# Side-chain choices in a minibinder against a Lon N-terminal domain protein

The target was a Lon N-terminal domain-containing protein from Gammaproteobacteria, and the sequence used may be just one domain of it. Its binding site spanned a largely hydrophobic helical surface, neighbouring strands, and loops bearing several charged residues.

Target sequence: MSKLSPFMQSFDQLPSTLPVFPLANAVVMPGGHLPLNIFEPRYINMLQDAMENHRLIGMIQPRDESAKPELYNIGCAARITRYEETNDGRLEISLTGLCRFEIKDEIVTTRGYRLIVPDWSKFARDYDDQSEPDVATQKSFISALKSYFNQTDMKLDWEVMEKLDSENLLNALFYFLNLSDEDKQMLIEIDTIEQRIKALTAILESTSKISEVRH

Starting minibinder, 71 residues: MREKLEINLGPDGKPTVREMIELLRRYKEENNVEDEEARKKAIFLFSLKEALFGVDEEDERLQREFMRELQ

All structures and outcomes here were computed, and none was measured. Each variant was built on and compared with the working design, the best one so far, and its mutations were carried forward only where stated.

## 1. K4P/G10S/M67Q

Binder K4, in the N-terminal loop, lay against target D153 and K155 and hydrogen-bonded to the T152 backbone. Binder G10 and M67 had no stable contacts.

The modelled interaction got stronger, and this became the working design. P4 still touched target K155 and S10 grazed target D157 and V160, although binder E6 lost its salt bridge. Proline may have stiffened the loop usefully, but no mutation was tested alone.

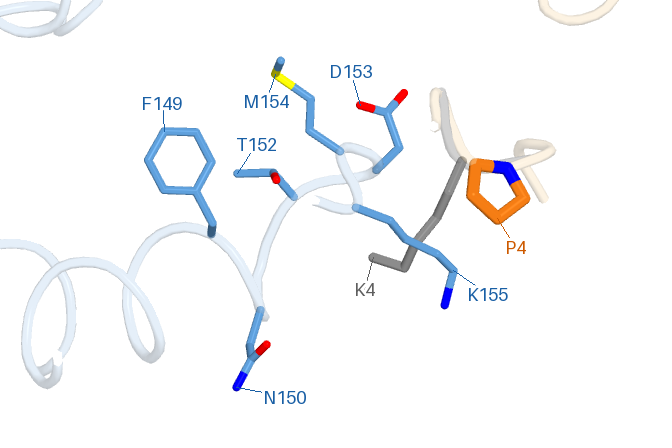
K4P near target T152, D153 and K155, with the old side chain gray, the new one orange and target residues blue. In every panel, a dashed line is a polar contact in that particular model; the text goes by what most predictions agree on, which may be fewer bonds.

## 2. E6G/L9V/Y27F

Binder E6 rested on target K155, L9 brushed target V160, and Y27 hydrogen-bonded to target D153.

This was a far poorer predicted binder. It could not be placed reliably, so there were no new contacts to interpret. Losing the tyrosine hydroxyl and loosening the loop with glycine were both plausible costs.

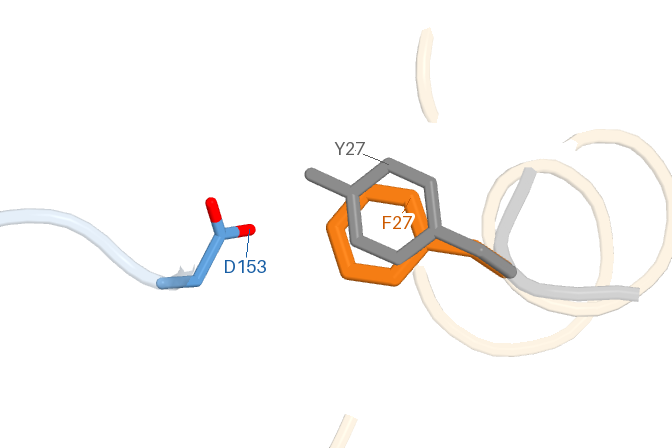
Y27F beside target D153, with the variant superimposed on the earlier design's pose.

## 3. Y27H/I43L/R64F

Binder Y27 bonded to target D153, I43 touched target Y175, and R64 sat against another positive residue, target R82.

The result was a better predicted binder, and all three mutations were kept. H27 preserved the hydrogen bond, L43 added target P35, and F64 settled among target P35, R82, E92 and I93. Replacing charge repulsion with aromatic packing on the strands probably contributed, though its share was not isolated.

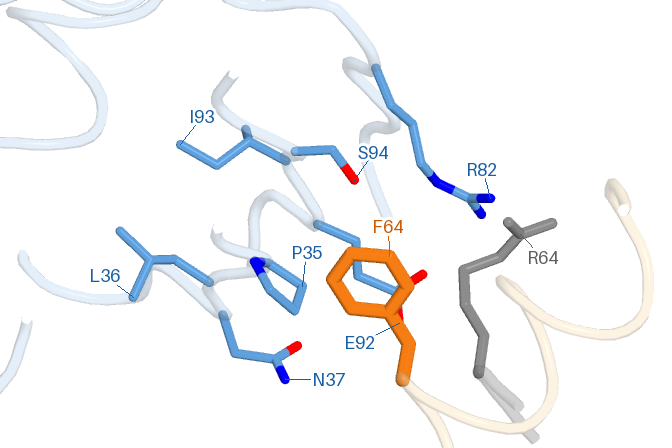
R64F among target P35, R82, E92 and I93.

## 4. H27K/K41H/S47K

Binder H27 and K41 both held target D153, by a hydrogen bond and a salt bridge respectively. Binder S47 lay against target A172 and Y175.

The modelled interaction weakened. K47 reached the backbone of target H33, but neither K27 nor H41 engaged target D153. Losing those bonds to the aspartate may have outweighed the gains.

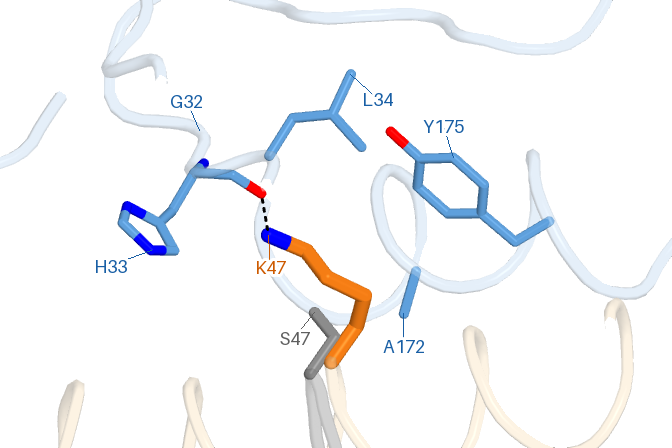
S47K with target H33, A172 and Y175.

## 5. K41I/F64Y/Q67L

Binder K41 paired with target D153, F64 covered the strands, and Q67 hydrogen-bonded to target N37.

Predicted binding was about the same. Y64 added hydrogen bonds to target N37, I93 and S94, while I41 lost the salt bridge and L67 exchanged its hydrogen bond for contact with target P35. Gains and losses may have cancelled.

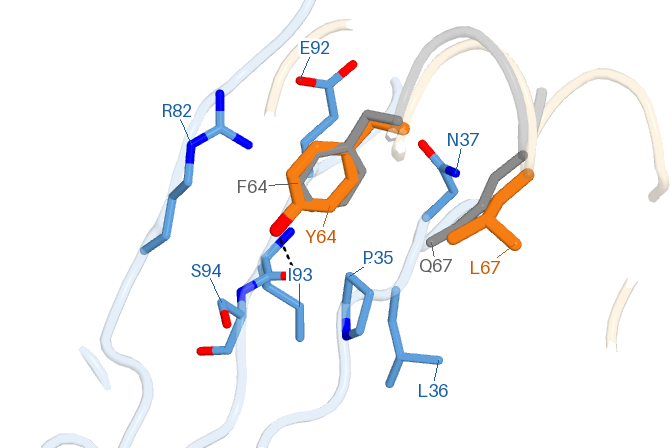
F64Y/Q67L near target P35, N37, I93 and S94.

## 6. E3K/L43Y/F44E

Binder E3 skimmed target D153, and L43 touched target P35 and Y175. Binder F44 sat in a hydrophobic pocket formed by target F149, M154, L156, A172, L173 and F176.

The modelled interaction became much weaker, and the binder adopted a different pose. E44 touched only target Y175 and F176, while Y43 lay by target R82, E84 and E92. Burying a carboxylate is costly, which made F44E the leading suspect among the three.

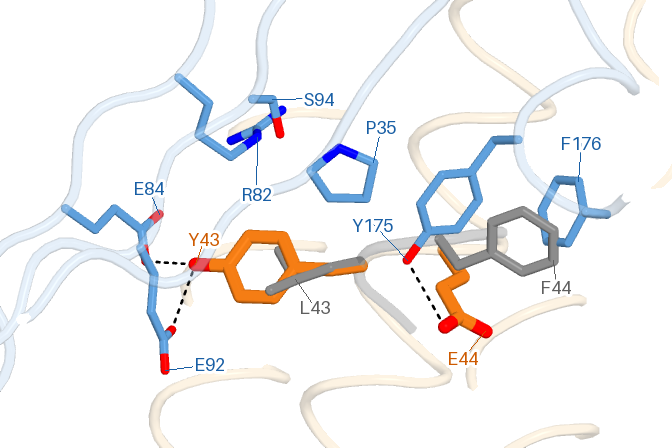
L43Y/F44E near target R82, E92, Y175 and F176, with the old binder superimposed on the variant's pose.

## 7. L5E/I7E/L43I

The backbone of binder L5 paired with that of target D153 and K155. I7 lightly touched target K155, and L43 met target P35 and Y175.

Predicted binding fell sharply. I43 kept both partners, but neither glutamate held the target, and binder R2 lost its salt bridge to target D153. Extra negative charge near that aspartate, or the loss of hydrophobic side chains, may have dislodged the loop.

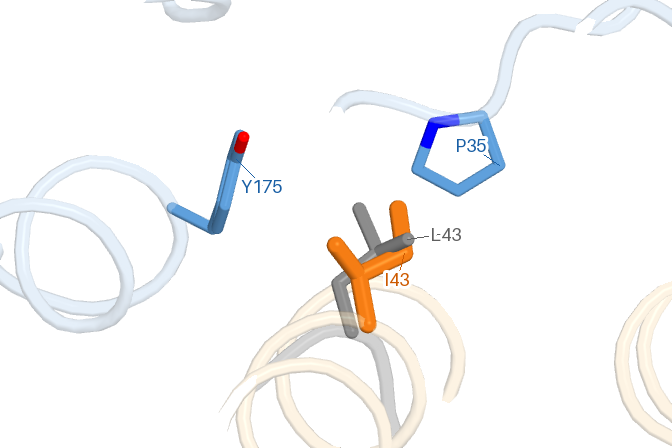
L43I beside target P35 and Y175.

## 8. E6D/I7H/Q71L

Binder E6 and, more faintly, I7 touched target K155, while Q71 grazed target N37.

The variant was a much poorer predicted binder. Yet D6 formed a salt bridge with target K155 and H7 bonded to its backbone, while L71 made no lasting contact. The contacts did not explain so large a drop.

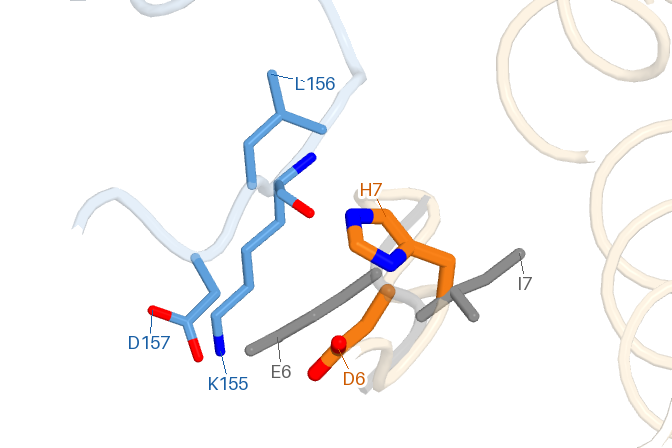
E6D/I7H alongside target K155, L156 and D157.

## 9. K40R/S47A/E50A/L62A

Binder K40 hydrogen-bonded to target N178, S47 lay on target A172 and Y175, and E50 touched target H33. L62 had no regular target partner.

The modelled interaction strengthened, and all four mutations entered the working design. R40 kept the bond to target N178, lay against Y175 and bonded to its backbone. A47 retained serine's neighbours, A50 left the interface, and binder F46 gained target H33 and P35. Arginine's extra hydrogen-bond donors and alanine's fit to a nonpolar spot could both have helped.

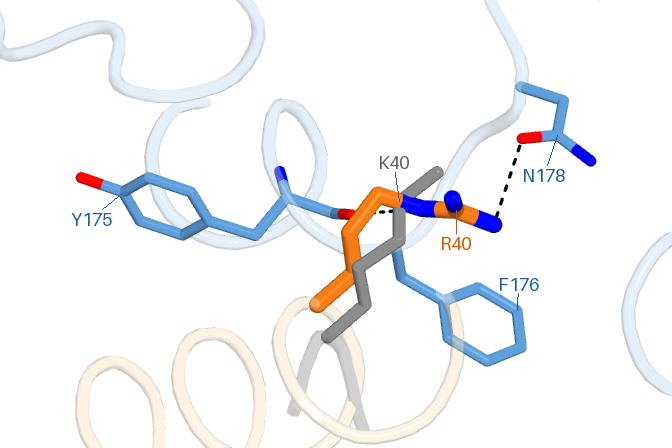
K40R with target Y175, F176 and N178.

## 10. R40I/K41I/L52M

Binder R40 bonded to target Y175 and N178, K41 paired with target D153, and L52 rested on target V160 and L164.

This gave a poorer predicted binder. Both isoleucines made nonpolar contacts but could not replace the hydrogen bonds or salt bridge. Since M52 kept leucine's partners, those polar losses were the likelier cause.

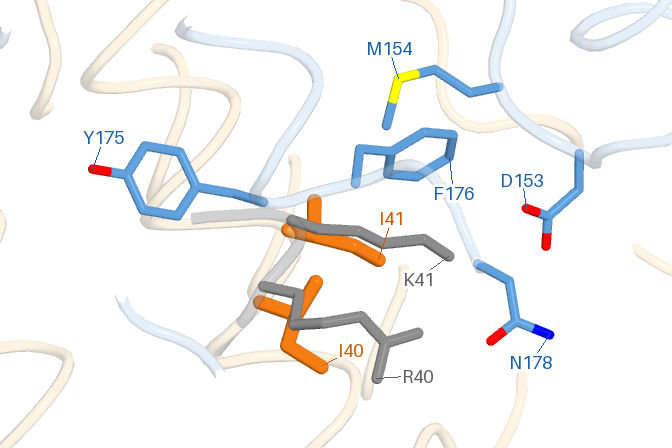
R40I/K41I near target D153, M154, Y175, F176 and N178.

## 11. R40K/K49R/Q71E

Binder R40 engaged target Y175 and N178, K49 had no consistent contact, and Q71 hydrogen-bonded to target R90.

The modelled interaction was essentially unchanged. K40 held only target N178, R49 stayed off the interface, and E71 formed a salt bridge with target R90. Either that bridge compensated, or arginine at binder position 40 offered little over lysine.

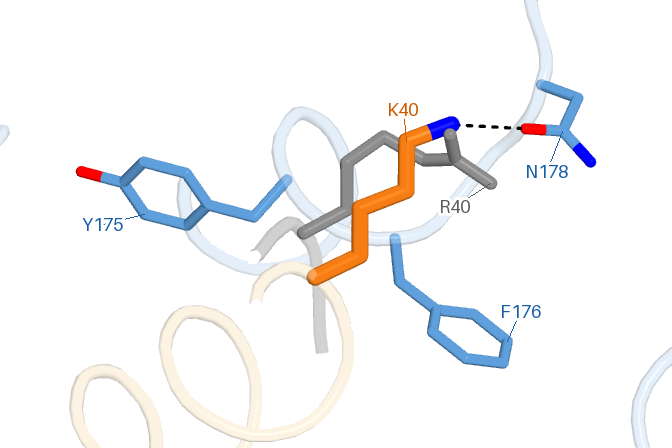
R40K beside target Y175, F176 and N178.

## 12. E36Q/L52M/Q71Y

Binder E36 and Q71 hydrogen-bonded to target N25 and R90 respectively, and L52 touched target V160 and L164.

Predicted binding held level. Both hydrogen bonds disappeared, Y71 found target F39, and M52 occupied leucine's patch. This suggested that the peripheral bonds were dispensable and methionine was an adequate substitute.

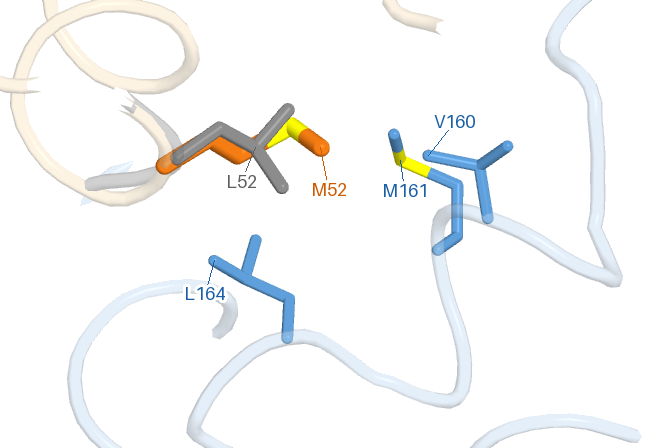
L52M near target V160, M161 and L164.

## 13. P4R/P11G/F44L

Binder P4 lay on target K155, P11 brushed target V160, and F44 filled the hydrophobic pocket.

The modelled interaction got weaker. R4 bonded to the backbone of target M154 and G11 lost contact, while L44 reached only target F149, L173 and F176. Leucine probably underfilled the pocket, although removing two prolines may also have loosened the loop.

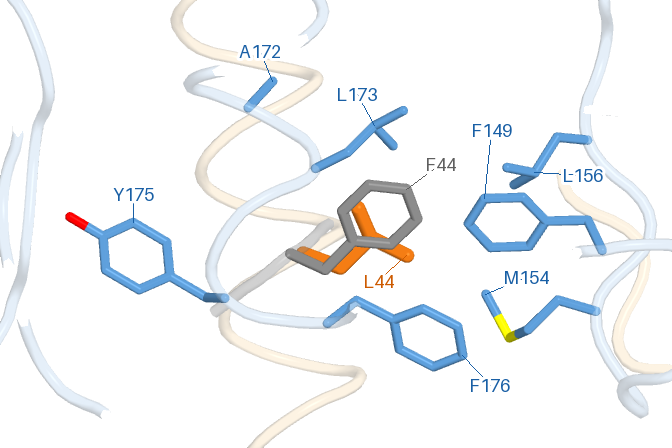
F44L among target F149, M154, L156, A172, L173 and F176.

## 14. I21V/R39E/L45F/Q71E

Binder I21 had no persistent contact, R39 grazed target N25, L45 touched target M154, and Q71 bonded to target R90.

This was a comparable predicted binder. F45 still touched only target M154, so its extra bulk apparently added little, and the other new residues made no stable contacts. The E71 salt bridge of variant 11 did not recur.

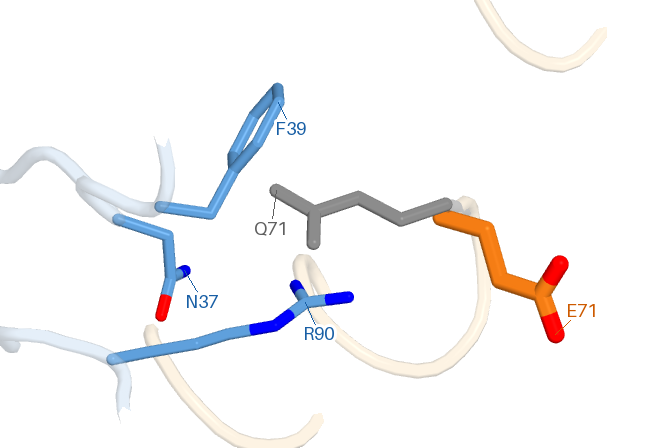
Q71E near target N37, F39 and R90.

## 15. E3N/L5V/E60F

Binder E3 skimmed target D153, and L5 paired with the target backbone. E60 hydrogen-bonded to target H33 and S94 and formed a salt bridge with target R82.

Little changed in predicted binding. N3 remained marginal and V5 preserved the backbone pairing. F60 lay on target P35, R82 and S94, where packing may have made up for the lost polar bonds.

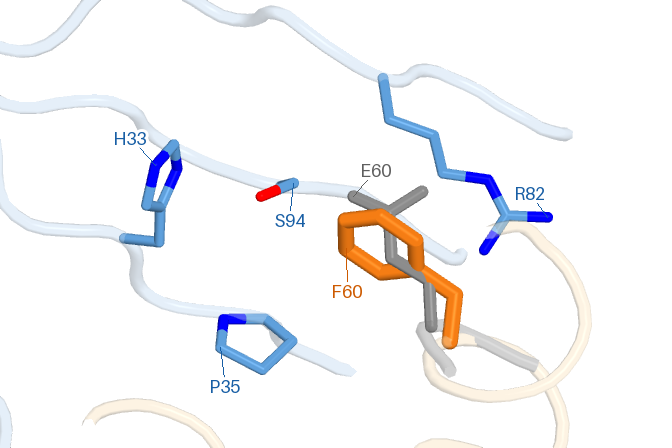
E60F with target H33, P35, R82 and S94.

## 16. E36N/L43F/F64Y

Binder E36 bonded to target N25, L43 touched target L34, P35 and Y175, and F64 lay across the strands.

The modelled interaction stayed about as strong. N36 lost contact, F43 met target L34, L36 and Y175, and Y64 added hydrogen bonds to target I93 and S94. As in variant 5, the ring seemed to matter more than its hydroxyl.

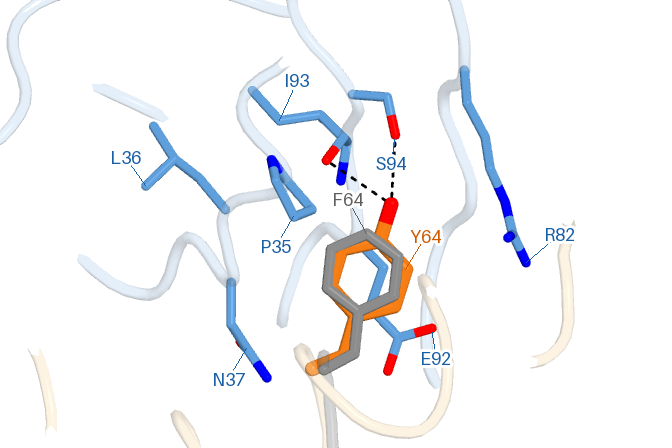
F64Y among target P35, L36, I93 and S94.

## 17. E6D/L52W/F64R/Q71Y

Binder E6 touched target K155, L52 met target V160 and L164, and Q71 bonded to target R90. F64 covered target P35, L36, R82, E92 and I93.

A poorer predicted binder resulted. D6 gained a salt bridge, W52 added target K163, and Y71 touched target N37, but R64 retained only the like-charged target R82. This mirrored variant 3 and supported an aromatic preference, without isolating it.

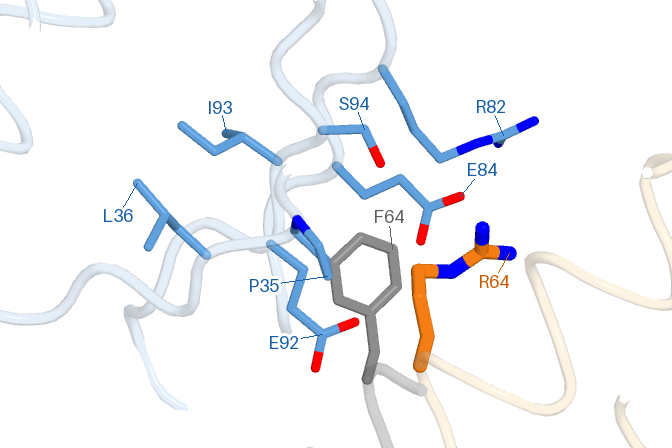
F64R near target P35, R82, E92 and I93.

## 18. L5I/R40S/L48K

Binder L5 paired with the target backbone, R40 bonded to target Y175 and N178, and L48 sat against target M161 and A172.

Here the modelled interaction weakened. I5 kept the pairing, but S40 only grazed target Y175, and K48 lost target A172. Both the missing hydrogen bonds and a charge on a hydrophobic surface were plausible causes.

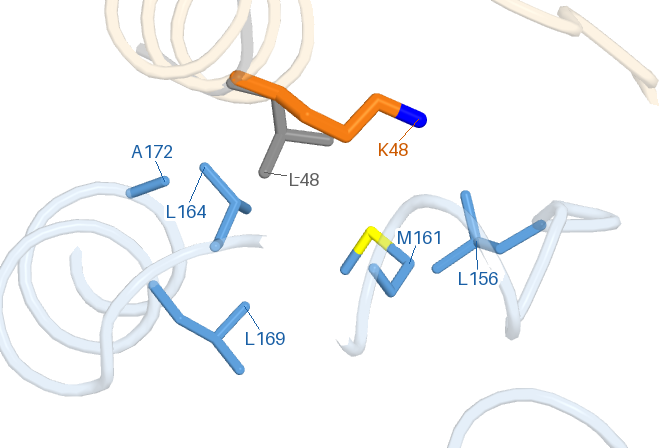
L48K near target M161, L169 and A172.

## What this target wants from a binder

The best design was variant 9, which combined the mutations of variants 1, 3 and 9 and was a far better predicted binder than the start.

Final sequence: MREPLEINLSPDGKPTVREMIELLRRHKEENNVEDEEARRKALFLFALKAALFGVDEEDERAQFEFQRELQ

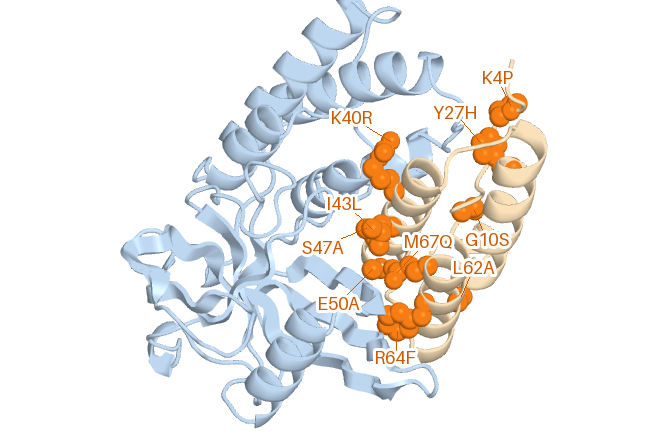
The final complex, with the target pale blue, the binder pale orange and side chains differing from the start as orange spheres.

The predictions favored a hydrophobic face on the binder's second helix: phenylalanine at 44 in the pocket, leucine at 48, alanine at 47, and nonpolar residues at 43, 45 and 52. On the third helix, they favored phenylalanine or tyrosine at 64, over the target's strands.

Around that core, they favored arginine or lysine at binder position 40 for target N178, and a hydrogen-bond donor at 27 and lysine at 41 for target D153. The binder's loop fared best with aliphatic residues at 5 and 7 and its backbone paired with target D153 and K155.

Because mutations came in groups, the warnings remained inferences. The predictions argued against shrinking or charging binder position 44, placing lysine at 48 or arginine at 64, putting acids at 5 and 7, and stripping the polar groups from 40 and 41 together.